Side-chain replacements in a nanobody modelled against a Caenorhabditis SKP1 domain protein

The target was a Caenorhabditis protein containing a SKP1 component dimerisation domain, and the binder was a 118-residue nanobody, numbered here sequentially along its chain.

Target sequence: MPSCEIKIKFNDSNELITLTDAEVIKKLPVIERAISCSGFDWEERDVKMEEPTGLDFPKHAGDFLLAHLDKYKRVSHEEASSVNPAERFPEANALSLDQLRPCLELANYLEAIDFMHCMGFVIAKKLEKCTVEECAAFFGVPHDPNANYFDESSGYVQVPAANQPSSSNA

Starting nanobody: QVQLQESGGGLVQPGGSLRLSCAASGSISSFIAIGWYRQVPGKERELVATIIGADSTRFADSARGRFTISRGNAKNTVYLQMNNLKPEDTAVYYCWSFTIGYGVTTTWGQGTQVTVSS

Computed backbone of the complex, before any changes:
């Protein structure tokens, strides 16, 4: 009986989500490594991680990721121009860009690479229908939002001091 | 992961043309978007032109009809062809990308100066 209890808490909800499905956990390398580093095997039913893992992401992104992680398959390079997102990813296609962005960011954080590429594909297809101003708003680069998301110490240096123009002061 | 290097800026007379190049280092199988911002002194950055997904392009109104954006080879170079340049096009032009690779990343080049002198 494969079981492990990992509790997850998102930044906008007091509700804990319990992960017990080994197939889901294997698709979330960050979670899997946390279990392995603790010496646990998800086949042990009495193994519980007592403290919830806090994720600095909205719950709706977590719910969406967990609901679709198994069924969403990455679009290959060869088929990308011919795939209709409404048919391939209908649930993601129904989300707005504002709802999709945190799904992409959460997938990146959890290293759910295939799901991340699915989110990126749907986002790109939606941006293809946007004005340049709407695209710029989605990219959010001039905005000083949440330094945690792309801060120089925790992620790729998107803004080394030499490369970011001064008008984008954060 | 990805580094961007611009070239092709310079001084040009009104009505002239320049072609900016952006070379991406590191092999990336997909960009969500890659393109060009510009910054006029004293103003905020402006997205001028972008390629979204494989081939979709978008342009700011100020650039439409005068600028084109294209890829060179499959993924390594992006060009901004700027025709009929005007003094108000004077700016630092930045190559920029929003990419998927070993994570979601935003990358900026160092910028290249375009000056259209009247």
């Amino acid at each position: 009986m494969p079981s492990c209890e990992i509790k997850i808490k998102f930044n906008d909800s007091n509700e804990l989500i319990t992960l017990t499905d080994a197939e889901v956990i294997k698709k979330l390398p960050v979670i899997e490594r946390a279990i392995s580093c603790s010496g646990f095997d998800w086949e042990e039913r009495d193994v519980k991680m007592e403290e919830p893992t806090g994720l600095d992401f909205p719950k709706h992104a977590g719910d969406f990721l967990l609901a679709h992680l198994d069924k969403y398959k990455r679009v290959s390079h060869e088929e990308a121009s011919s795939v209709n997102p409404a048919e391939r990813f209908p649930e993601a296609n129904a989300l707005s860009l504002d709802q999709l962005r945190p799904c992409l960011e959460l997938a990146n954080y959890l290293e759910a690479i295939d799901f991340m590429h699915c989110m990126g594909f749907v986002i790109a297809k939606k941006l293809e229908k946007c004005t340049v101003e709407e695209c710029a708003a989605f990219f959010g680069v001039p905005h000083d939002p949440n330094a945690n998301y792309f801060d120089e110490s925790s992620g790729y240096v998107q803004v080394p001091a030499a490369n970011q123009p001064s008008s984008s002061n954060a | 992961q990805v580094q961007l290097q611009e070239s092709g800026g310079g001084l040009v007379q009104p009505g002239g043309s320049l072609r900016l190049s952006c070379a991406a280092s590191g092999s990336i199988s997909s960009f969500i978007a890659i393109g060009w911002y510009r910054q006029v002194p004293g103003k905020e950055r402006e997205l001028v032109a972008t390629i979204i997904g494989a081939d979709s392009t978008r342009f700011a109104d100020s650039a439409r009809g005068r600028f084109t954006i294209s890829r060179g080879n499959a993924k390594n170079t992006v060009y901004l062809q700027m025709n009929n340049l005007k003094p108000e096009d004077t700016a630092v032009y930045y190559c920029w990308s929003f990419t998927i690779g070993y994570g979601v990343t935003t990358t900026w080049g160092q910028g290249t100066q375009v000056t259209v002198s009247s």

The site was mostly helical. It included the target's nonpolar L104, M116, G120, A124, L127, V132 and F139, its polar N108, H117 and E128, and the loop residues R74 and V141. Binding was never measured, and every structure and outcome below came from computational prediction.

Trial 1 made the replacements S29D in CDR1 and S56R in CDR2. The binder's S29 had only grazed target R74, while S56 lay against target E128. The predicted outcome for engagement of the target was an improvement, and the variant became the running best. In a shifted pose, D29 formed a salt bridge with R74 and rested on target H117. R56 lay against E128 without a salt bridge, and the binder's R58 lost its side-on contact there. The new charge pair at D29 was the likelier source of the gain, although neither replacement was tested alone.

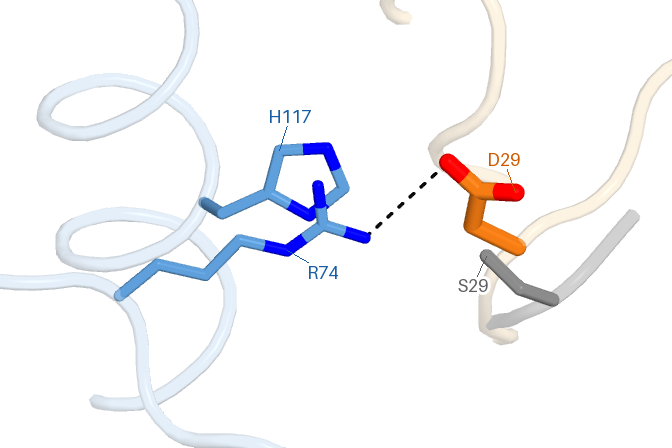
S29D with target R74 and H117, showing the old side chain in gray, the new one in orange and target residues in blue. Here and below, any dashes link polar atoms that lie close in one sampled model; a bond that most other predictions lack is treated as absent in the text.

Trial 2 combined R56L with T105S in CDR3. R56 had rested on target E128, and T105 had no lasting contact. The pair was a predicted loss for binding and was not kept. The pose moved, but L56 still met E128 and S105 remained free, so the contacts did not explain the result. Leucine may have been a poor neighbour for a carboxylate.

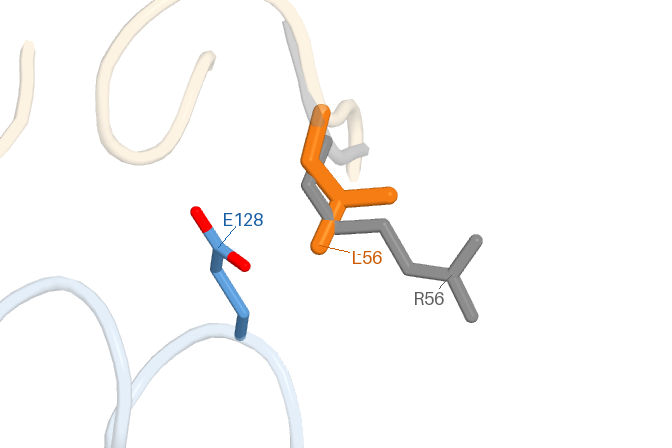
R56L beside target E128.

Trial 3 introduced I32M in CDR1 and F98L in CDR3. I32 had covered target G120, and F98 had sat against target L104, F138 and F139. With these swapped in, the nanobody ended up a much weaker binder in the model. M32 additionally reached target I123, but L98 kept only F139. A new salt bridge from the binder's R56 to target E128 did not compensate. Leucine was probably too small to span the hydrophobic patch that the ring had covered, though M32 may have contributed.

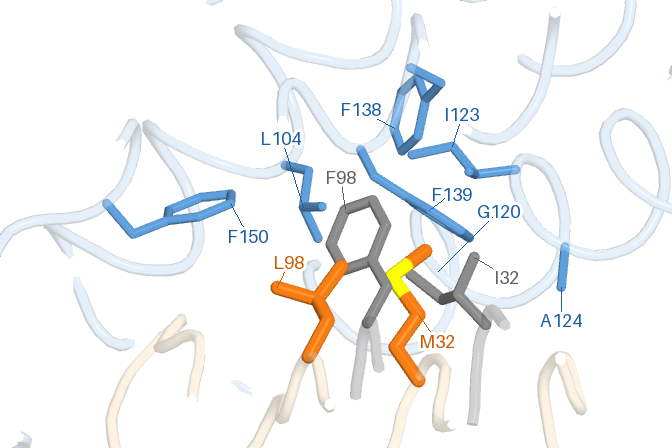
I32M and F98L among target residues including L104, G120, I123, F138 and F139.

Trial 4 paired I32N with I100L in CDR3. Both isoleucines had lain over target G120, and I100 also met target H117. The variant showed far poorer predicted binding and was discarded. The model could not place it reliably, so no new contacts could be read. Glycine leaves a flat spot on a helix that suits nonpolar cover, which a polar asparagine or a differently branched leucine may have failed to supply.

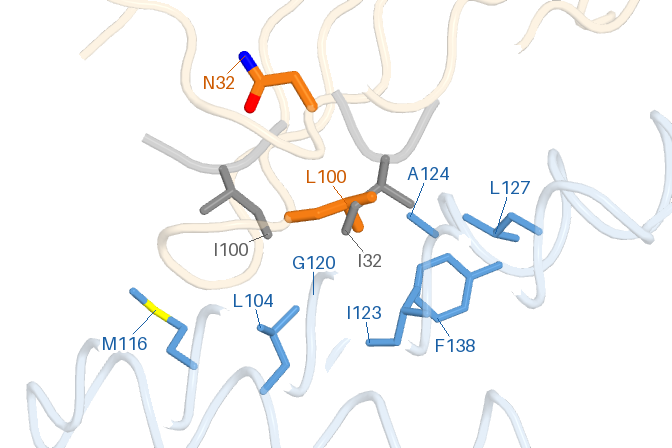
I100L and I32N near target M116, G120, I123 and A124.

Trial 5 made I52A and R56E, both in CDR2. I52 had nestled among target A124, L127, E128 and C135, with R56 also against E128. The replacements left the nanobody a much weaker predicted binder. A52 reached only L127, and E56 put a negative charge next to E128. The pose shifted, adding a backbone hydrogen bond from the binder's A54 to E128 but breaking the salt bridge between D29 and target R74. Lost nonpolar bulk and charge repulsion were both plausible causes.

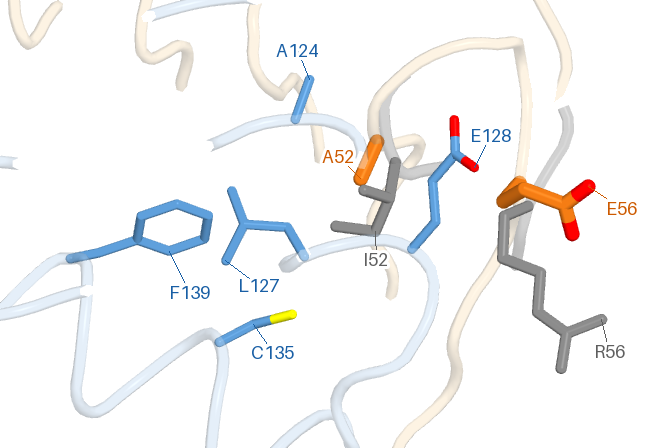
I52A and R56E with target A124, L127, E128, C135 and F139.

Trial 6 tested F98Y and V104I in CDR3. F98 had contacted target L104, F138 and F139, while the binder's V104 touched target L104, N108 and M116 and made a backbone hydrogen bond to N108. As far as predicted binding went, the pair was detrimental. I104 preserved the valine's contacts, but Y98 lost L104, and the binder's framework residues Y37 and L47 came away from target V141 and F139, respectively. The added hydroxyl may have fitted the nonpolar patch poorly, although the larger isoleucine could also have nudged the pose.

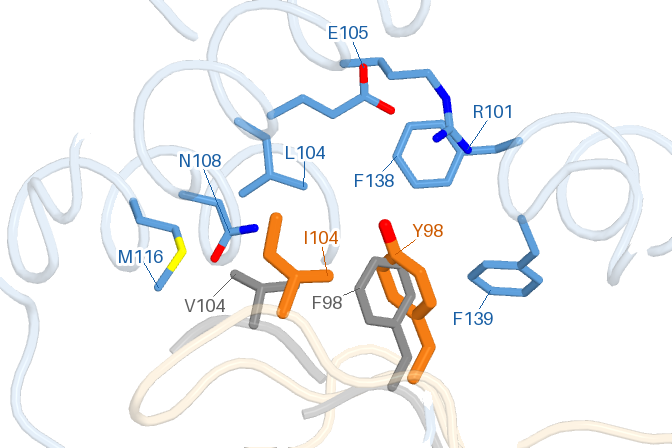
V104I and F98Y with target residues including L104, N108, M116, F138 and F139.

Trial 7 combined I52T with R58M in CDR2. I52 had filled the patch around target L127, and R58 had hydrogen-bonded to the backbone of target E128 and C130 while lying against V132. The computed outcome for engagement of the target was a large loss. The nanobody adopted a different pose, in which T52 had no lasting contact and M58 touched target V132 and C135. Methionine has no side-chain hydrogen-bond donor, so the variant probably lost a polar anchor along with nonpolar bulk at position 52.

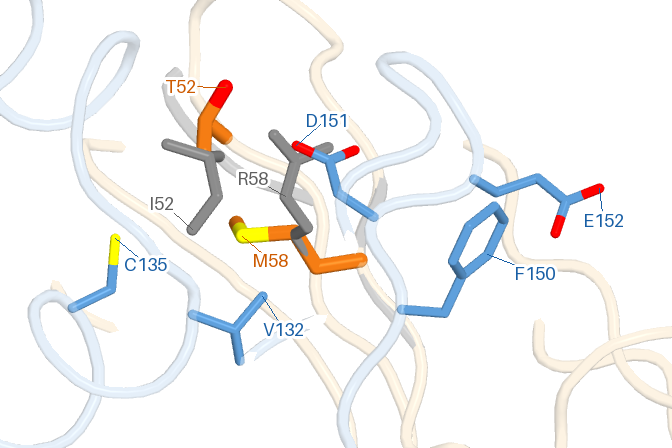
R58M and I52T with target residues including V132, C135 and F150, the old binder overlaid on the new pose.

Trial 8 introduced I100M and G101S in CDR3. I100 had rested on target H117 and G120, and G101 had brushed target M116 and H117. The pair was a large predicted loss for binding. M100 moved to target L104 and M116 and made a backbone hydrogen bond to N108, which S101 only skimmed. The binder's R56 gained a salt bridge with target E128, but D29 lost both R74 and H117. The longer methionine, or the loss of glycine's flexibility, may have repositioned the loop at the expense of CDR1.

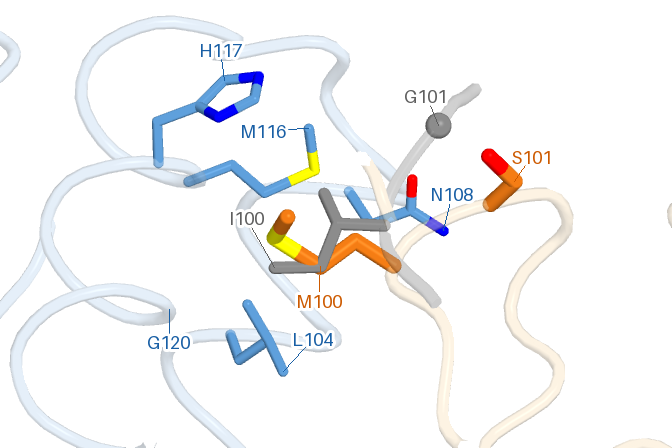
I100M and G101S with target L104, N108, M116, H117 and G120, the old binder overlaid on the new pose.

Trial 9 made A33G in CDR1 and G103R in CDR3. A33 had touched target F139, and G103 had been in marginal contact with target N108 and M116. With these swapped in, the nanobody ended up a far weaker predicted binder. No dependable pose emerged. Removing the methyl group from F139, or fitting a long charged side chain beside M116, could each have been responsible.

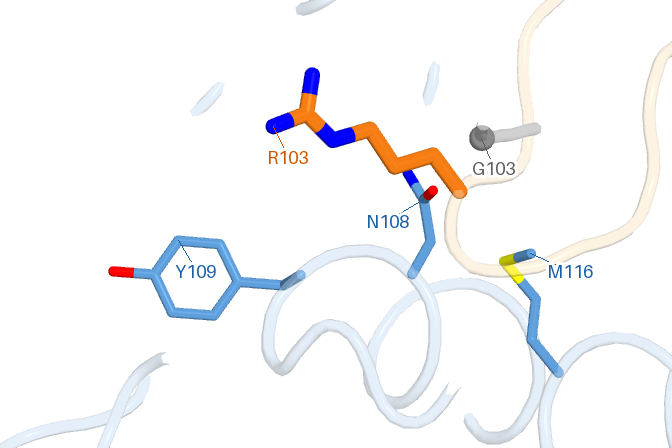
G103R near target N108, Y109 and M116, the variant overlaid on the earlier design's pose.

Trial 10 paired I52F with G53A in CDR2. I52 had sat among target A124, L127, E128 and C135, and G53 had grazed A124 and E128. The variant showed much poorer computed binding. Its placement was too uncertain to assign contacts. Both replacements added volume close to the target helix, so crowding was a reasonable inference.

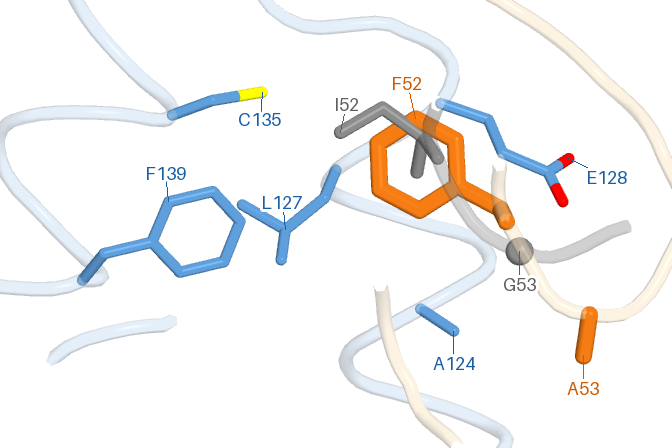
I52F and G53A with target A124, L127, E128, C135 and F139.

Trial 11 tested I52L, at that same patch, with I100D, where isoleucine had covered target H117 and G120. The replacements left the nanobody a far weaker binder by prediction. L52 kept target L127 and E128 but lost A124 and C135. D100 hydrogen-bonded to H117 and touched target M116 but left G120. The binder's R56 again formed a salt bridge with E128 in the shifted pose. The new polar bonds apparently did not make up for the close fit of the isoleucines.

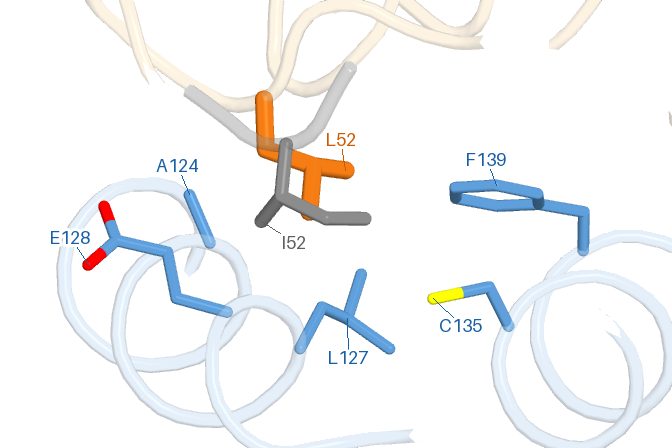
I52L with target A124, L127, E128, C135 and F139.

Trial 12 combined I32V with T105L. I32 had lain over target G120, and T105 had no persistent partner. For binding the target, the pair was predicted to be detrimental. V32 touched G120 and A124, and L105 reached target L104, E105 and N108. However, the pose moved, the binder's V104 lost its backbone hydrogen bond to N108, and D29 lost its salt bridge with target R74. The added packing seemed to have come at the cost of more useful interactions.

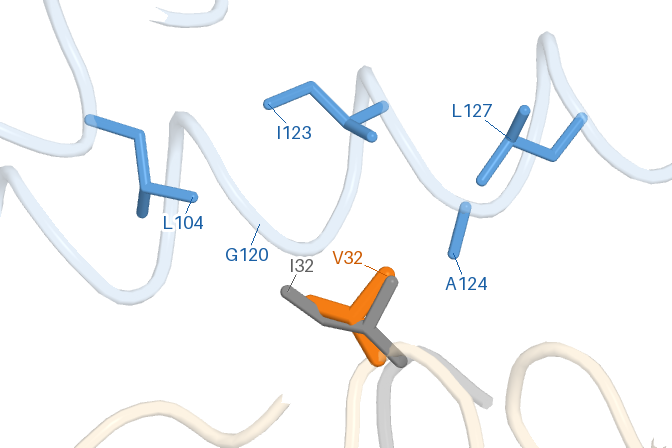
I32V with target L104, G120, I123, A124 and L127.

Trial 13 made I52T and R58Q. I52 had occupied the patch around target L127, and R58 had bonded to the backbone of target E128 and C130. The modelled outcome for engagement of the target was a loss. T52 touched and hydrogen-bonded to E128 alone, while Q58 bonded to the backbone of L127 and E128 and stayed against target V132. The loss was milder than in trial 7, which differed only in having methionine at position 58, suggesting that hydrogen bonding from this position mattered.

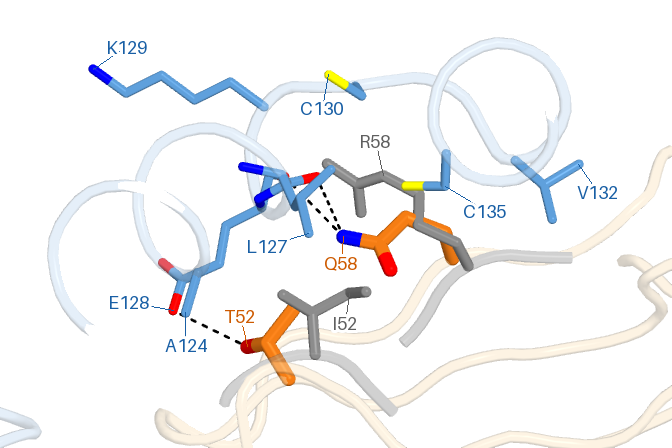
R58Q and I52T with target residues including L127, E128, C130 and V132.

Trial 14 introduced W96L and F98Q in CDR3. Both rings had pressed against target F139, and F98 also met target L104 and F138. The pair was a large loss for predicted binding. The model found no trustworthy pose, probably because the target's hydrophobic patch had lost its aromatic partners and now faced a polar amide.

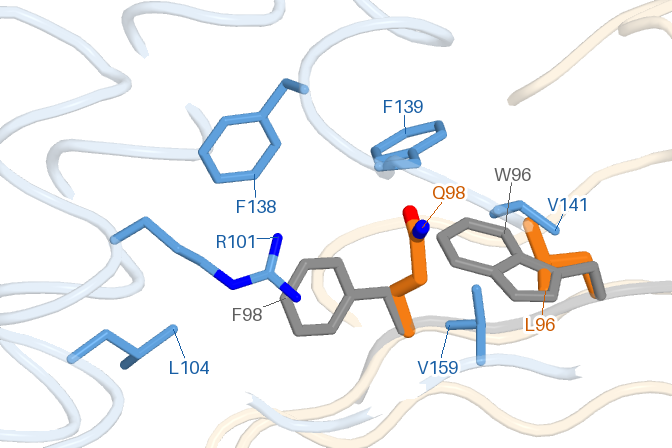
F98Q and W96L with target residues including L104, F138, F139 and V141, the variant overlaid on the earlier design's pose.

Trial 15 paired R56Y with T106V in CDR3. R56 had rested on target E128, and T106 had no stable contact. With these swapped in, the nanobody was expected to end up a much weaker binder. Y56 still met E128, V106 brushed target P165, and the binder's R58 slipped off target V132. These modest differences did not account for the size of the loss.

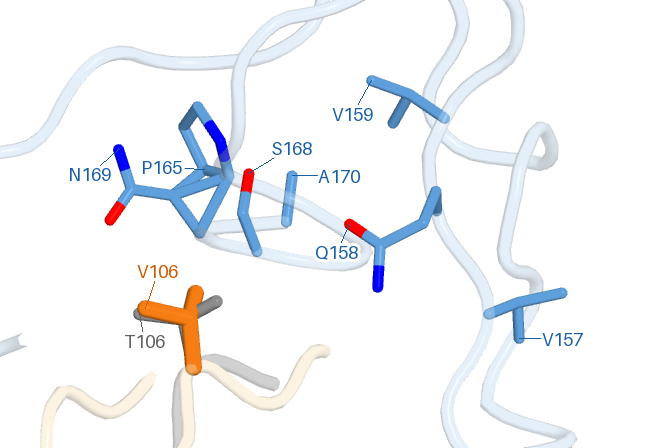
T106V near target residues including V159 and P165.

Trial 16 tested R56S, restoring the starting residue, with G103N. R56 had lain against target E128, and G103 had grazed target N108 and M116. The variant showed better predicted binding and became the running best. The pose shifted, but S56 and N103 had the same partners as their predecessors, so the contacts offered no explanation. Arginine at position 56 was evidently dispensable here, although the gain could not be assigned to either replacement.

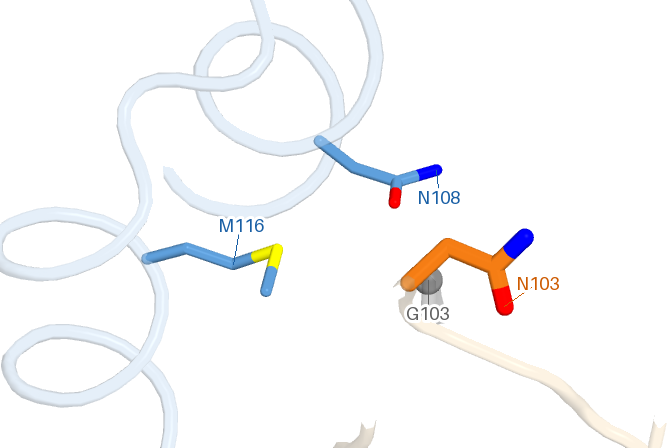
G103N beside target N108 and M116.

The design from trial 16 was the best overall. It differed from the start only by S29D and G103N, had a confidently modelled interface, and was predicted to bind far better.

Final nanobody: QVQLQESGGGLVQPGGSLRLSCAASGSIDSFIAIGWYRQVPGKERELVATIIGADSTRFADSARGRFTISRGNAKNTVYLQMNNLKPEDTAVYYCWSFTIGYNVTTTWGQGTQVTVSS

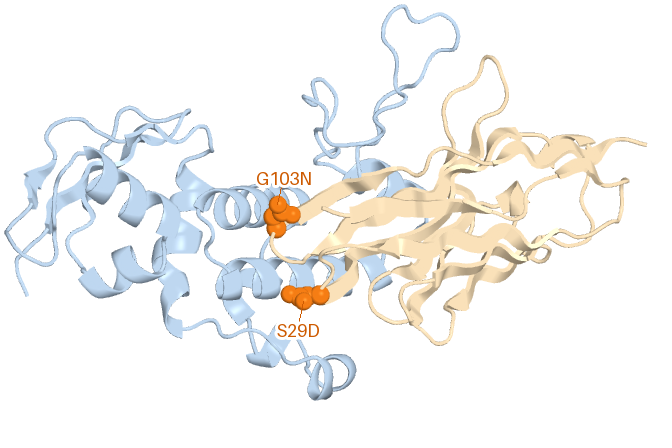
The final complex, with the target in pale blue, the binder in pale orange and the side chains that differ from the start as orange spheres.

Because replacements came in pairs, the preferences at single positions remained inferences. The predictions favored a closely fitted nonpolar core on the binder: aromatic W96 and F98 against the target patch around F139, supported by A33 and L47, with I52 beside target L127 and I32 and I100 over target G120. Around that core they favored an acidic residue at position 29 facing target R74, a hydrogen-bond donor at 58, preferably arginine, for the target backbone near E128, and V104 with its backbone bond to target N108. Small polar residues were accommodated at binder positions 56 and 103.

The predictions disfavored variants that shrank, enlarged, reshaped or added polarity to the core side chains, even conservatively, and those with an acidic or large hydrophobic residue at position 56 beside target E128. New contacts did not rescue variants whose shifted pose gave up the existing packing or the salt bridge to target R74.